Design review of a minibinder against a Thorarchaeota molybdopterin dinucleotide-binding domain

The target was a molybdopterin dinucleotide-binding domain-containing protein from Candidatus Thorarchaeota, possibly a single domain of it.

Target sequence: MALGDFLFPHVELKLVIAHSFEADVESARNILSNEFLTSAARVRLNKVDLQRLGLKDGGHASIKSKAGHIVLAAYSDEKVTEGLAVIPYGPWALALVSIPVDDSPPQFHGVSLTVTRTEDEVTPLESLLESS

Starting binder sequence: QNDSLKRRRLLLYKLWMEIMERLLKQLLKFLIKRARKKGGNEEAIEKIKRKYRNFIKLVRKFGEYFVKNGYYPDEDDETYSEDPEANQ

Backbone model:
Amino acid sequence: MALGDFLFPHVELKLVIAHSFEADVESARNILSNEFLTSAARVRLNKVDLQRLGLKDGGHASIKSKAGHIVLAAYSDEKVTEGLAVIPYGPWALALVSIPVDDSPPQFHGVSLTVTRTEDEVTPLESLLESS
Amino acid sequence: QNDSLKRRRLLLYKLWMEIMERLLKQLLKFLIKRARKKGGNEEAIEKIKRKYRNFIKLVRKFGEYFVKNGYYPDEDDETYSEDPEANQ
Repeated sequence: MALGDFLFPHVELKLVIAHSFEADVESARNILSNEFLTSAARVRLNKVDLQRLGLKDGGHASIKSKAGHIVLAAYSDEKVTEGLAVIPYGPWALALVSIPVDDSPPQFHGVSLTVTRTEDEVTPLESLLESS
Repeated sequence: QNDSLKRRRLLLYKLWMEIMERLLKQLLKFLIKRARKKGGNEEAIEKIKRKYRNFIKLVRKFGEYFVKNGYYPDEDDETYSEDPEANQ
């Protein structure tokens, strides 16, 4: 057990994937740009959940599901209900979604997430296809 | 009203699928080129291709799911839900 886990406990949240027009535009311009990363590699949380993580706006959150583990920049948003994590539709959000072995439809919303603060960098787009 | 909503859902599905598949294809090409410049072997390239295929499968199933269920949340919505039936 790491000392940091003792100071800032993890938060259990449920995934919501939301369409982002800005992310769509930036993906069509240059997928390796900082503008695409900024628009799509982010998570919006209720202020209470962000505070539980010990994060300010722009702080980094480690987000883990059964399917994957990514790091996103986290922001408070008053429209987001406690317990939800809203992530733009895109490669980062899809990295958290499992493909069932029995070919049943994947769960895209309500995916259980374990979220903690981190000092790690936001997961680069290219590493989503390179890491196991 | 139902016809208009159904047509919007189909348009959104096609746009999301087209954009995301193009993005993933560009990323695949970039990563294969980079791996070969670093002396990567065909095993490393095959691992990248497997992850690419998994992402493409997710993109297609995502589009099918939202067309069928009509759940199209947008970052400008006033509320969000983990329940897909809430937006039908």

Every structure here was computed, and every binding outcome was inferred from those structures rather than measured.

The first variant carried Leu27Met and Glu82Asp, which, from what the model said, likely diminished binding greatly compared with the starting design. Leu27, in the binder's first helix, had rested against the target's Leu125, Glu126 and Leu129, and methionine lost Glu126. Loop position 82 went from marginal contact to nothing steady, and binder Glu75 let go of target Ser20. Branched leucine may have fitted better than flexible methionine, but the two mutations were not separated. The starting design remained the current lead.

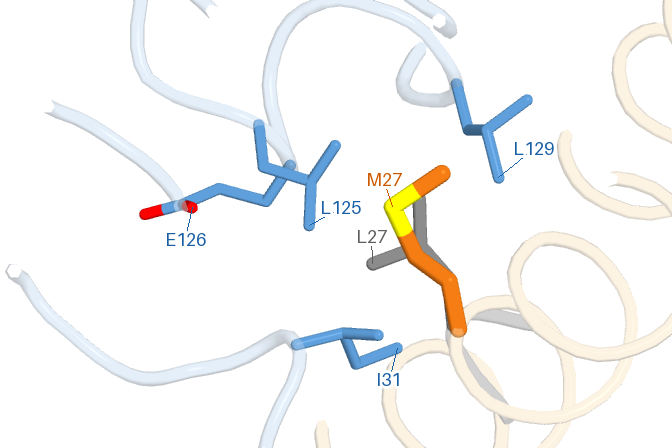
Leu27Met beside target Leu125, Glu126 and Leu129, with the old side chain in gray, the new one in orange and target residues in blue. Dashes in these pictures mark polar contacts in a single prediction; a bond that most other predictions lack is treated as absent in the text.

Lys51Met was expected to weaken the complex severely and was dropped. In the binder's second helix, Lys51 had lain against target Leu129 and Ser131 and hydrogen-bonded to the Ser131 backbone. With methionine, the model could not place the binder reliably. Methionine has similar reach but no amino group, suggesting that lysine's charged tip mattered.

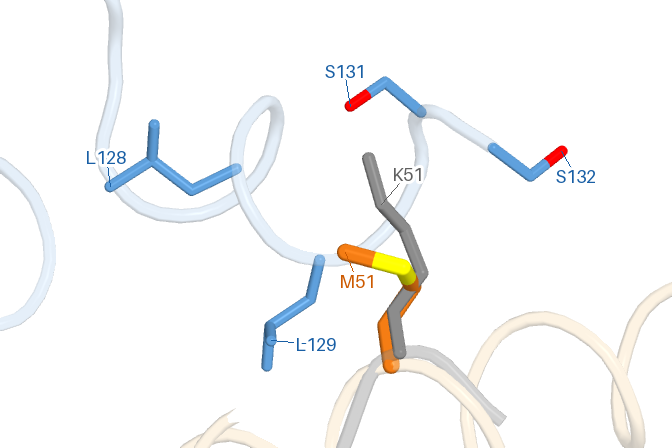
Lys51Met near target Leu128, Leu129, Ser131 and Ser132.

For Asp77His, the predicted outcome was essentially no change in affinity, and the current lead stood. The backbone of this binder loop residue had hydrogen-bonded to target Lys79, which histidine only grazed. Binder Tyr80 lost its bond to target Arg44 but gained backbone bonds to Lys79 and Thr81, so the loop may simply have traded one attachment for another.

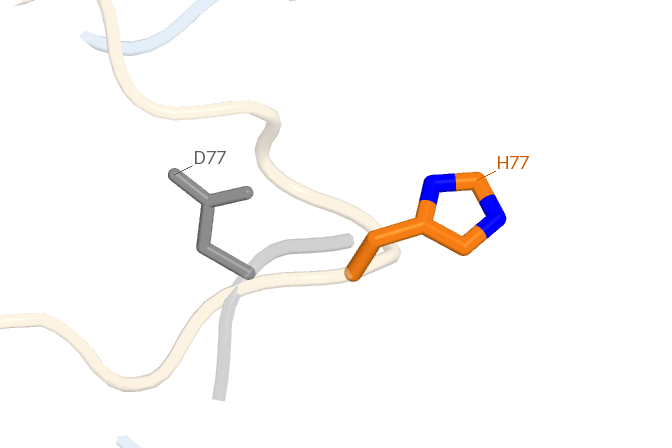
Asp77His, with no target residue near enough to be drawn.

According to the model, Leu58Phe with Asp76Asn likely cut binding sharply, and neither was kept. Leu58, in the second helix, had nestled among the target's Leu94, Val97, Ile99, Pro106 and Phe108, while loop residue Asp76 only brushed target Lys79. The variant had no dependable bound structure. Crowding of this hydrophobic pocket by the ring was plausible, though the loop mutation could not be excluded.

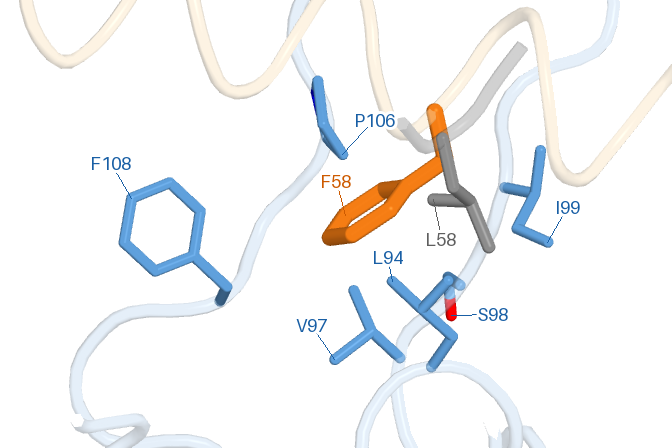
Leu58Phe among target Leu94, Val97, Ile99, Pro106 and Phe108.

Leu31Phe with Phe62Tyr was expected to weaken the complex greatly, so both were discarded. Leu31, in the first helix, had met target Glu126, Leu129 and Glu130, and Phe62, in the second, had met Ile17, Tyr89 and Phe108. The model found no convincing arrangement for the variant. Extra bulk at 31 or a hydroxyl in the nonpolar surroundings of 62 could each have been responsible.

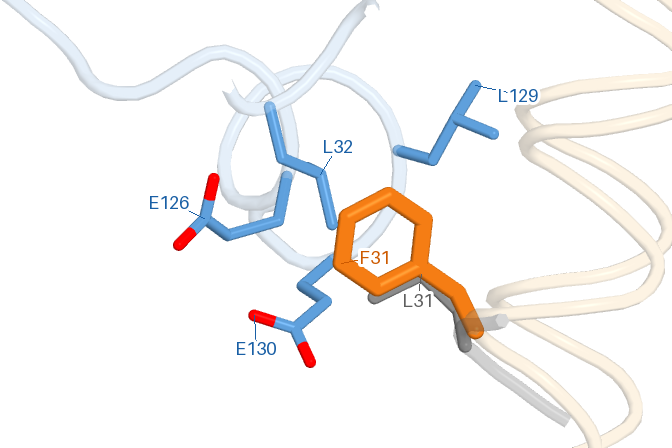
Leu31Phe near target Leu32, Glu126, Leu129 and Glu130, with the variant laid onto the earlier design's pose.

For Lys51Val, the prediction was a large loss of affinity, and lysine stayed. The binding mode again became uncertain. Short, branched valine lacks both the reach and the hydrogen-bond donor that lysine had offered target Ser131, and it is less comfortable in a helix. Together with methionine, it suggested that a nonpolar side chain was not enough here.

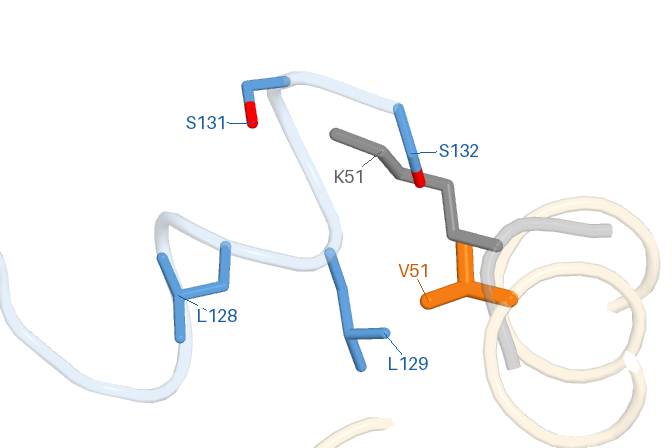
Lys51Val near target Leu128, Leu129, Ser131 and Ser132.

The model indicated that Leu58Gly likely diminished binding greatly, and it was rejected. Where leucine had filled the pocket, glycine made only glancing contact with target Leu94, Ile99 and Phe108. Binder Lys51 also lost its hydrogen bond to target Ser131, and binder Lys61 its salt bridge to Asp103. An emptied pocket and a more flexible helix probably loosened this whole stretch.

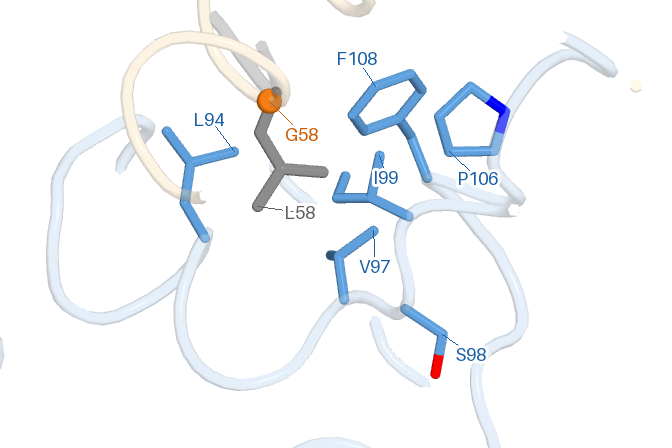
Leu58Gly among target Leu94, Val97, Ile99, Pro106 and Phe108.

Met20Ala with Leu27Tyr was expected to leave a much weaker complex and was not carried forward. In the first helix, Met20 had covered target Tyr89, Gly90 and Pro91, and Leu27 had met the target helix bearing Leu125 and Leu129. No reliable complex emerged. Alanine may have left a gap, or tyrosine may have been too large, and the pairing could not distinguish these.

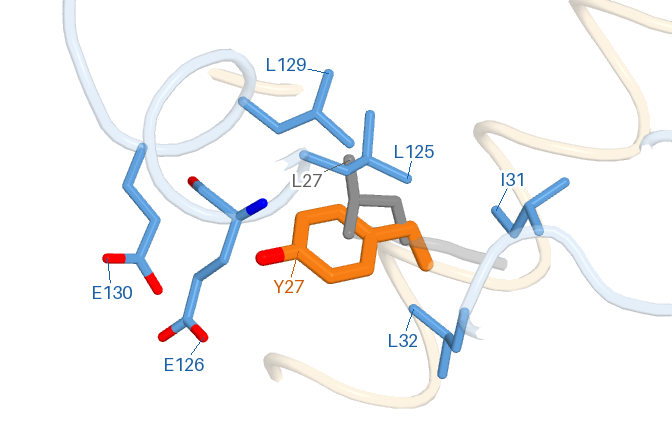
Leu27Tyr near target Ile31, Leu32, Leu125, Glu126 and Leu129.

For Leu58Asn, the predicted outcome was a steep loss of affinity, so leucine was retained. The model could not settle on a bound position. Asparagine is close to leucine in size, but would put a polar amide among target Leu94, Val97 and Ile99. All the replacements tried here were consistent with a pocket needing a medium-sized hydrophobic side chain.

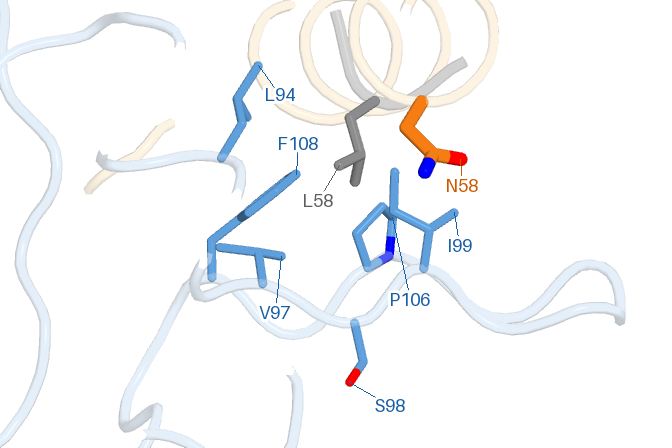
Leu58Asn among target Leu94, Val97, Ile99, Pro106 and Phe108.

From what the model said, Glu82Lys likely had no real effect on binding, and it was not adopted. Glutamate in this binder loop had skimmed target Lys14, Val16, His109 and Gly110, and lysine skimmed Thr81 and Leu84 instead. Tolerance of a charge reversal suggested a peripheral position, and pointed tentatively to Leu27Met as the cause of the first variant's decline.

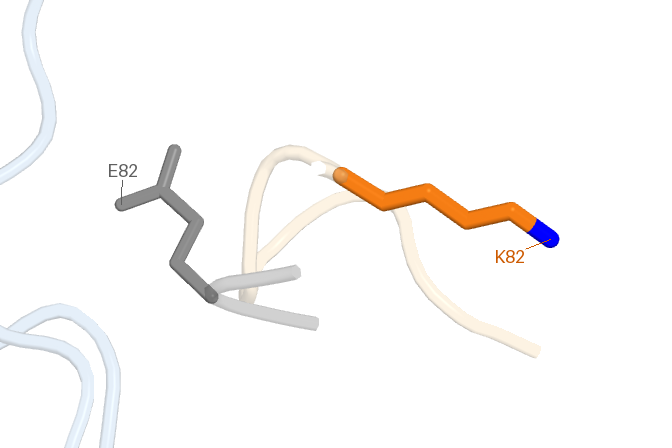
Glu82Lys, with the old binder laid onto the new pose and no target residue close enough to be drawn.

Tyr71Asn was expected to leave the complex about as strong, and the current lead was unchanged. The binder's loop tyrosine had leaned on target His109, whereas the smaller asparagine had no lasting partner. Binder Lys51 also stopped pressing against target Ser131. The aromatic contact with His109 apparently contributed little.

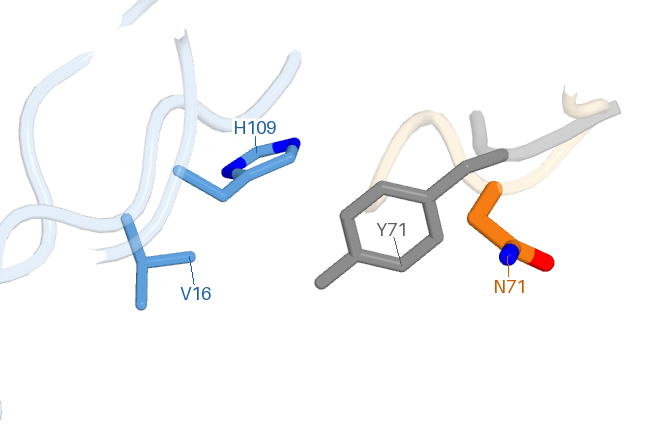
Tyr71Asn near target Val16 and His109.

For Glu75Gln, the prediction was no appreciable change in affinity, and glutamate stayed. Glu75, in the binder's loop, had formed a salt bridge with target Arg42, a hydrogen bond with Ser20, and backbone hydrogen bonds with His19, Arg44 and Lys79. Neutral glutamine kept only faint contacts, and binder Tyr80 lost its bond to Arg44. The contacts did not explain such a mild result, although exposed polar bonds often gain little over bonds to water.

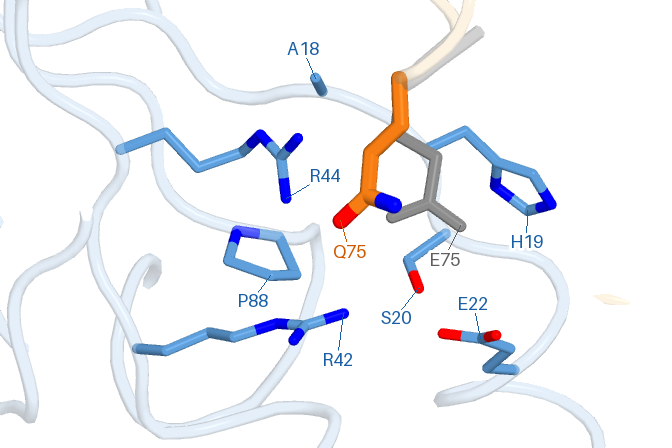
Glu75Gln near target His19, Ser20, Arg42 and Arg44.

By the model's account, Tyr80Pro likely left binding about the same, and it was set aside. Binder Tyr80 had lain on target Val16, Val80 and Val86 and hydrogen-bonded to Arg44, while proline merely brushed Lys79 and Val80. Binder Pro73 and Glu75 also lost their backbone bonds to target His19. This was further evidence that the loop carried little of the predicted affinity.

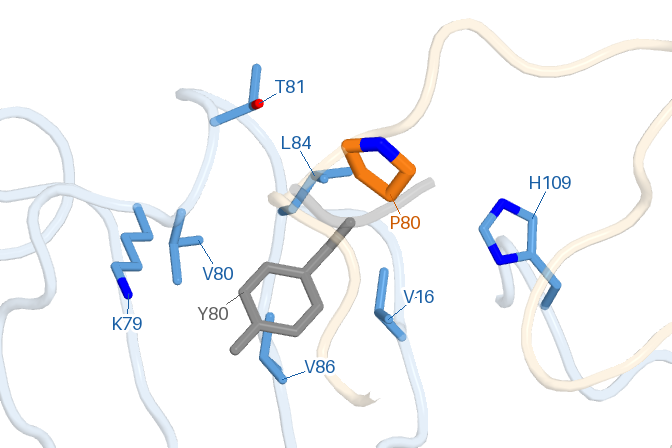
Tyr80Pro near target Val16, Lys79, Val80 and Val86.

Ile19Arg was expected to strengthen the complex, and this variant became the current lead. In the first helix, isoleucine had set a nonpolar side chain against the target's acidic Asp24. Arginine preserved that contact and added a salt bridge, the probable source of the gain. Elsewhere, binder Tyr80 picked up target Lys79, and binder Lys51 lost its close packing with Ser131.

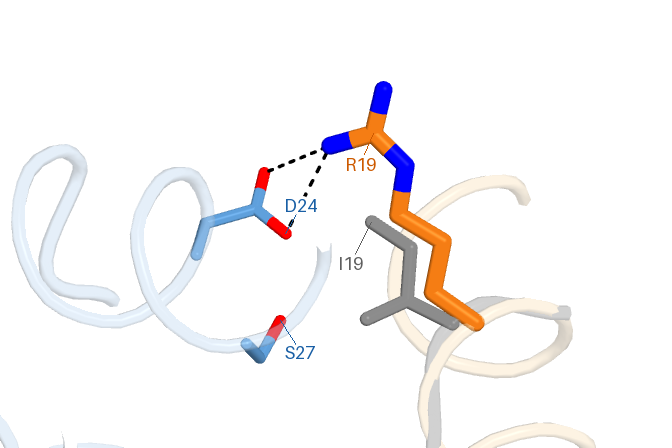
Ile19Arg beside target Asp24 and Ser27.

For Tyr80Phe, made on the Arg19 design, the predicted outcome was no meaningful change in affinity, so tyrosine remained. Phenylalanine still covered target Val16, Val80 and Val86, but lost Lys79 and, lacking a hydroxyl, the bond to Arg44. Binder Glu82 gained contact with target Leu84. As with proline, the Arg44 bond appeared dispensable.

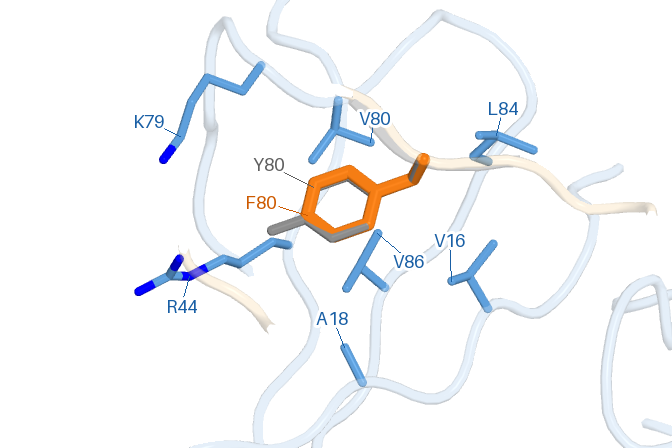
Tyr80Phe near target Val16, Arg44, Val80 and Val86.

The model suggested that Phe55Tyr with Val59Ala likely enhanced binding, and both joined Arg19 in the current lead. In the second helix, Phe55 had sat among target Pro91, Leu94, Ala95, Leu128 and Leu129. Tyrosine kept these contacts and added a hydrogen bond to the Pro91 backbone. Position 59 only grazed target Tyr89 and Leu94, before and after. Binder Leu23 and Tyr72 gained contact with target Pro91 and Ala18, respectively, while binder Trp16 and Pro73 lost packing against His19 and His109. The new hydrogen bond was an attractive explanation, but alanine also favors helices, and neither mutation was tried alone.

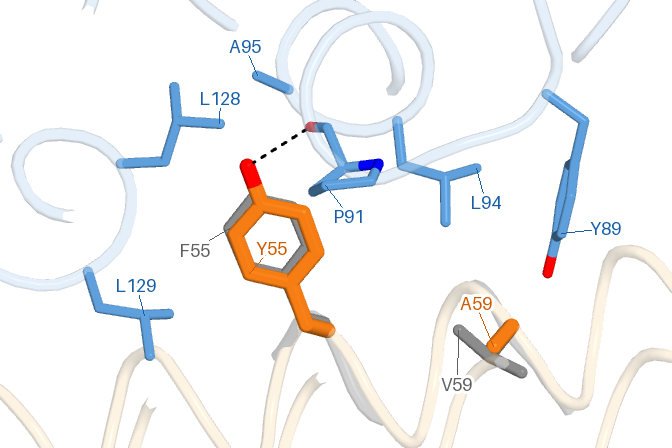
Phe55Tyr and Val59Ala near target Tyr89, Pro91, Leu94, Ala95, Leu128 and Leu129.

Met20Gln with Asp76His was expected to weaken the complex substantially, and both were dropped. Glutamine gave up methionine's place on target Tyr89, Gly90 and Pro91 and only brushed Ile31, while loop position 76 lost its faint contact with target Lys79. Binder Arg19 lost its salt bridge and binder Leu23 left target Phe36 and Pro91, as binder Leu24 and Leu27 picked up Ile31 and Leu32. The first helix seemed to have shifted, perhaps for want of a hydrophobic residue at 20, though that mutation was not isolated.

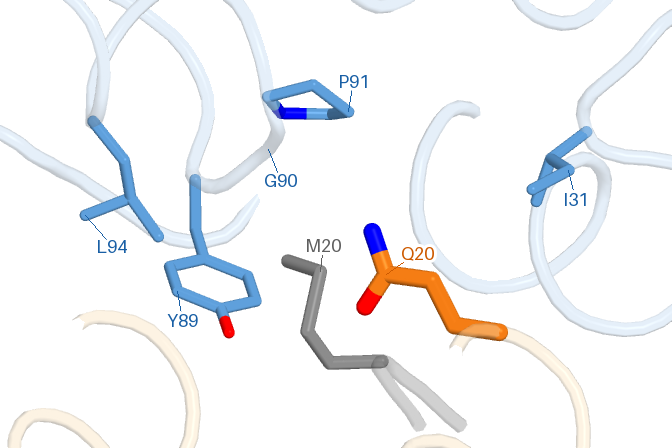
Met20Gln near target Ile31, Tyr89, Gly90 and Pro91.

For Phe30Tyr, the prediction was essentially unchanged affinity, and the current lead stood. Either ring, projecting from the first helix, rested on target Leu32, and the hydroxyl found no partner. Binder Lys51 lost its hydrogen bond to target Ser131 without evident cost, so that bond alone probably did not explain the earlier sensitivity at 51.

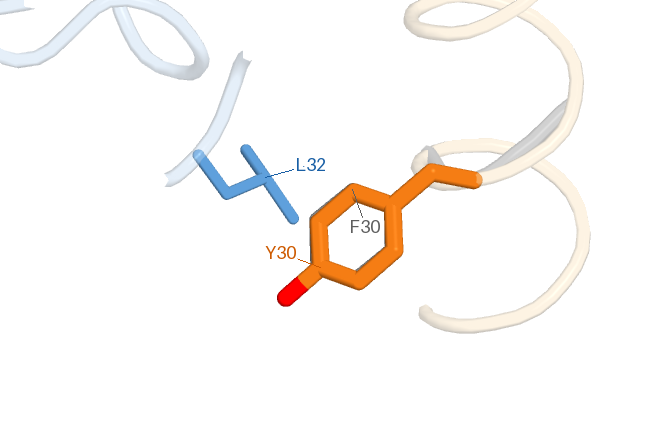
Phe30Tyr beside target Leu32.

The best design overall carried Ile19Arg, Phe55Tyr and Val59Ala. It was predicted to bind better than the starting design, with a confidently modelled interface.

Final binder sequence: QNDSLKRRRLLLYKLWMERMERLLKQLLKFLIKRARKKGGNEEAIEKIKRKYRNYIKLARKFGEYFVKNGYYPDEDDETYSEDPEANQ

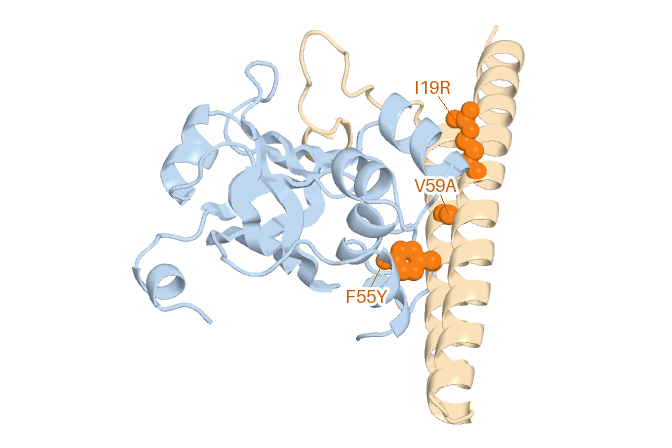
The whole final complex, with the target in pale blue, the binder in pale orange and side chains that differ from the start as orange spheres.

The predictions favored an interface carried by the binder's two helices. The clearest requirement was a leucine-like side chain at 58, in the pocket around target Leu94, Val97 and Ile99, where glycine and asparagine each fared very poorly. Lysine was preferred at 51, beside target Leu129 and Ser131, over methionine or valine. Predicted binding improved with arginine at 19, opposite target Asp24, and with the combination of alanine at 59 and tyrosine at 55, whose hydroxyl could reach the target's Pro91 backbone.

On the weaker evidence of paired mutations, the predictions also favored keeping the binder's hydrophobic Met20, Leu27, Leu31 and Phe62, and avoiding smaller or polar residues at 20 and larger rings at 27, 31 and 58. Position 30 accepted either phenylalanine or tyrosine. Loop positions 71, 75, 77, 80 and 82 tolerated the single mutations tried without improving, so the modelled gains lay in keeping the helices' hydrophobic fit while giving nearby polar groups on the target a partner.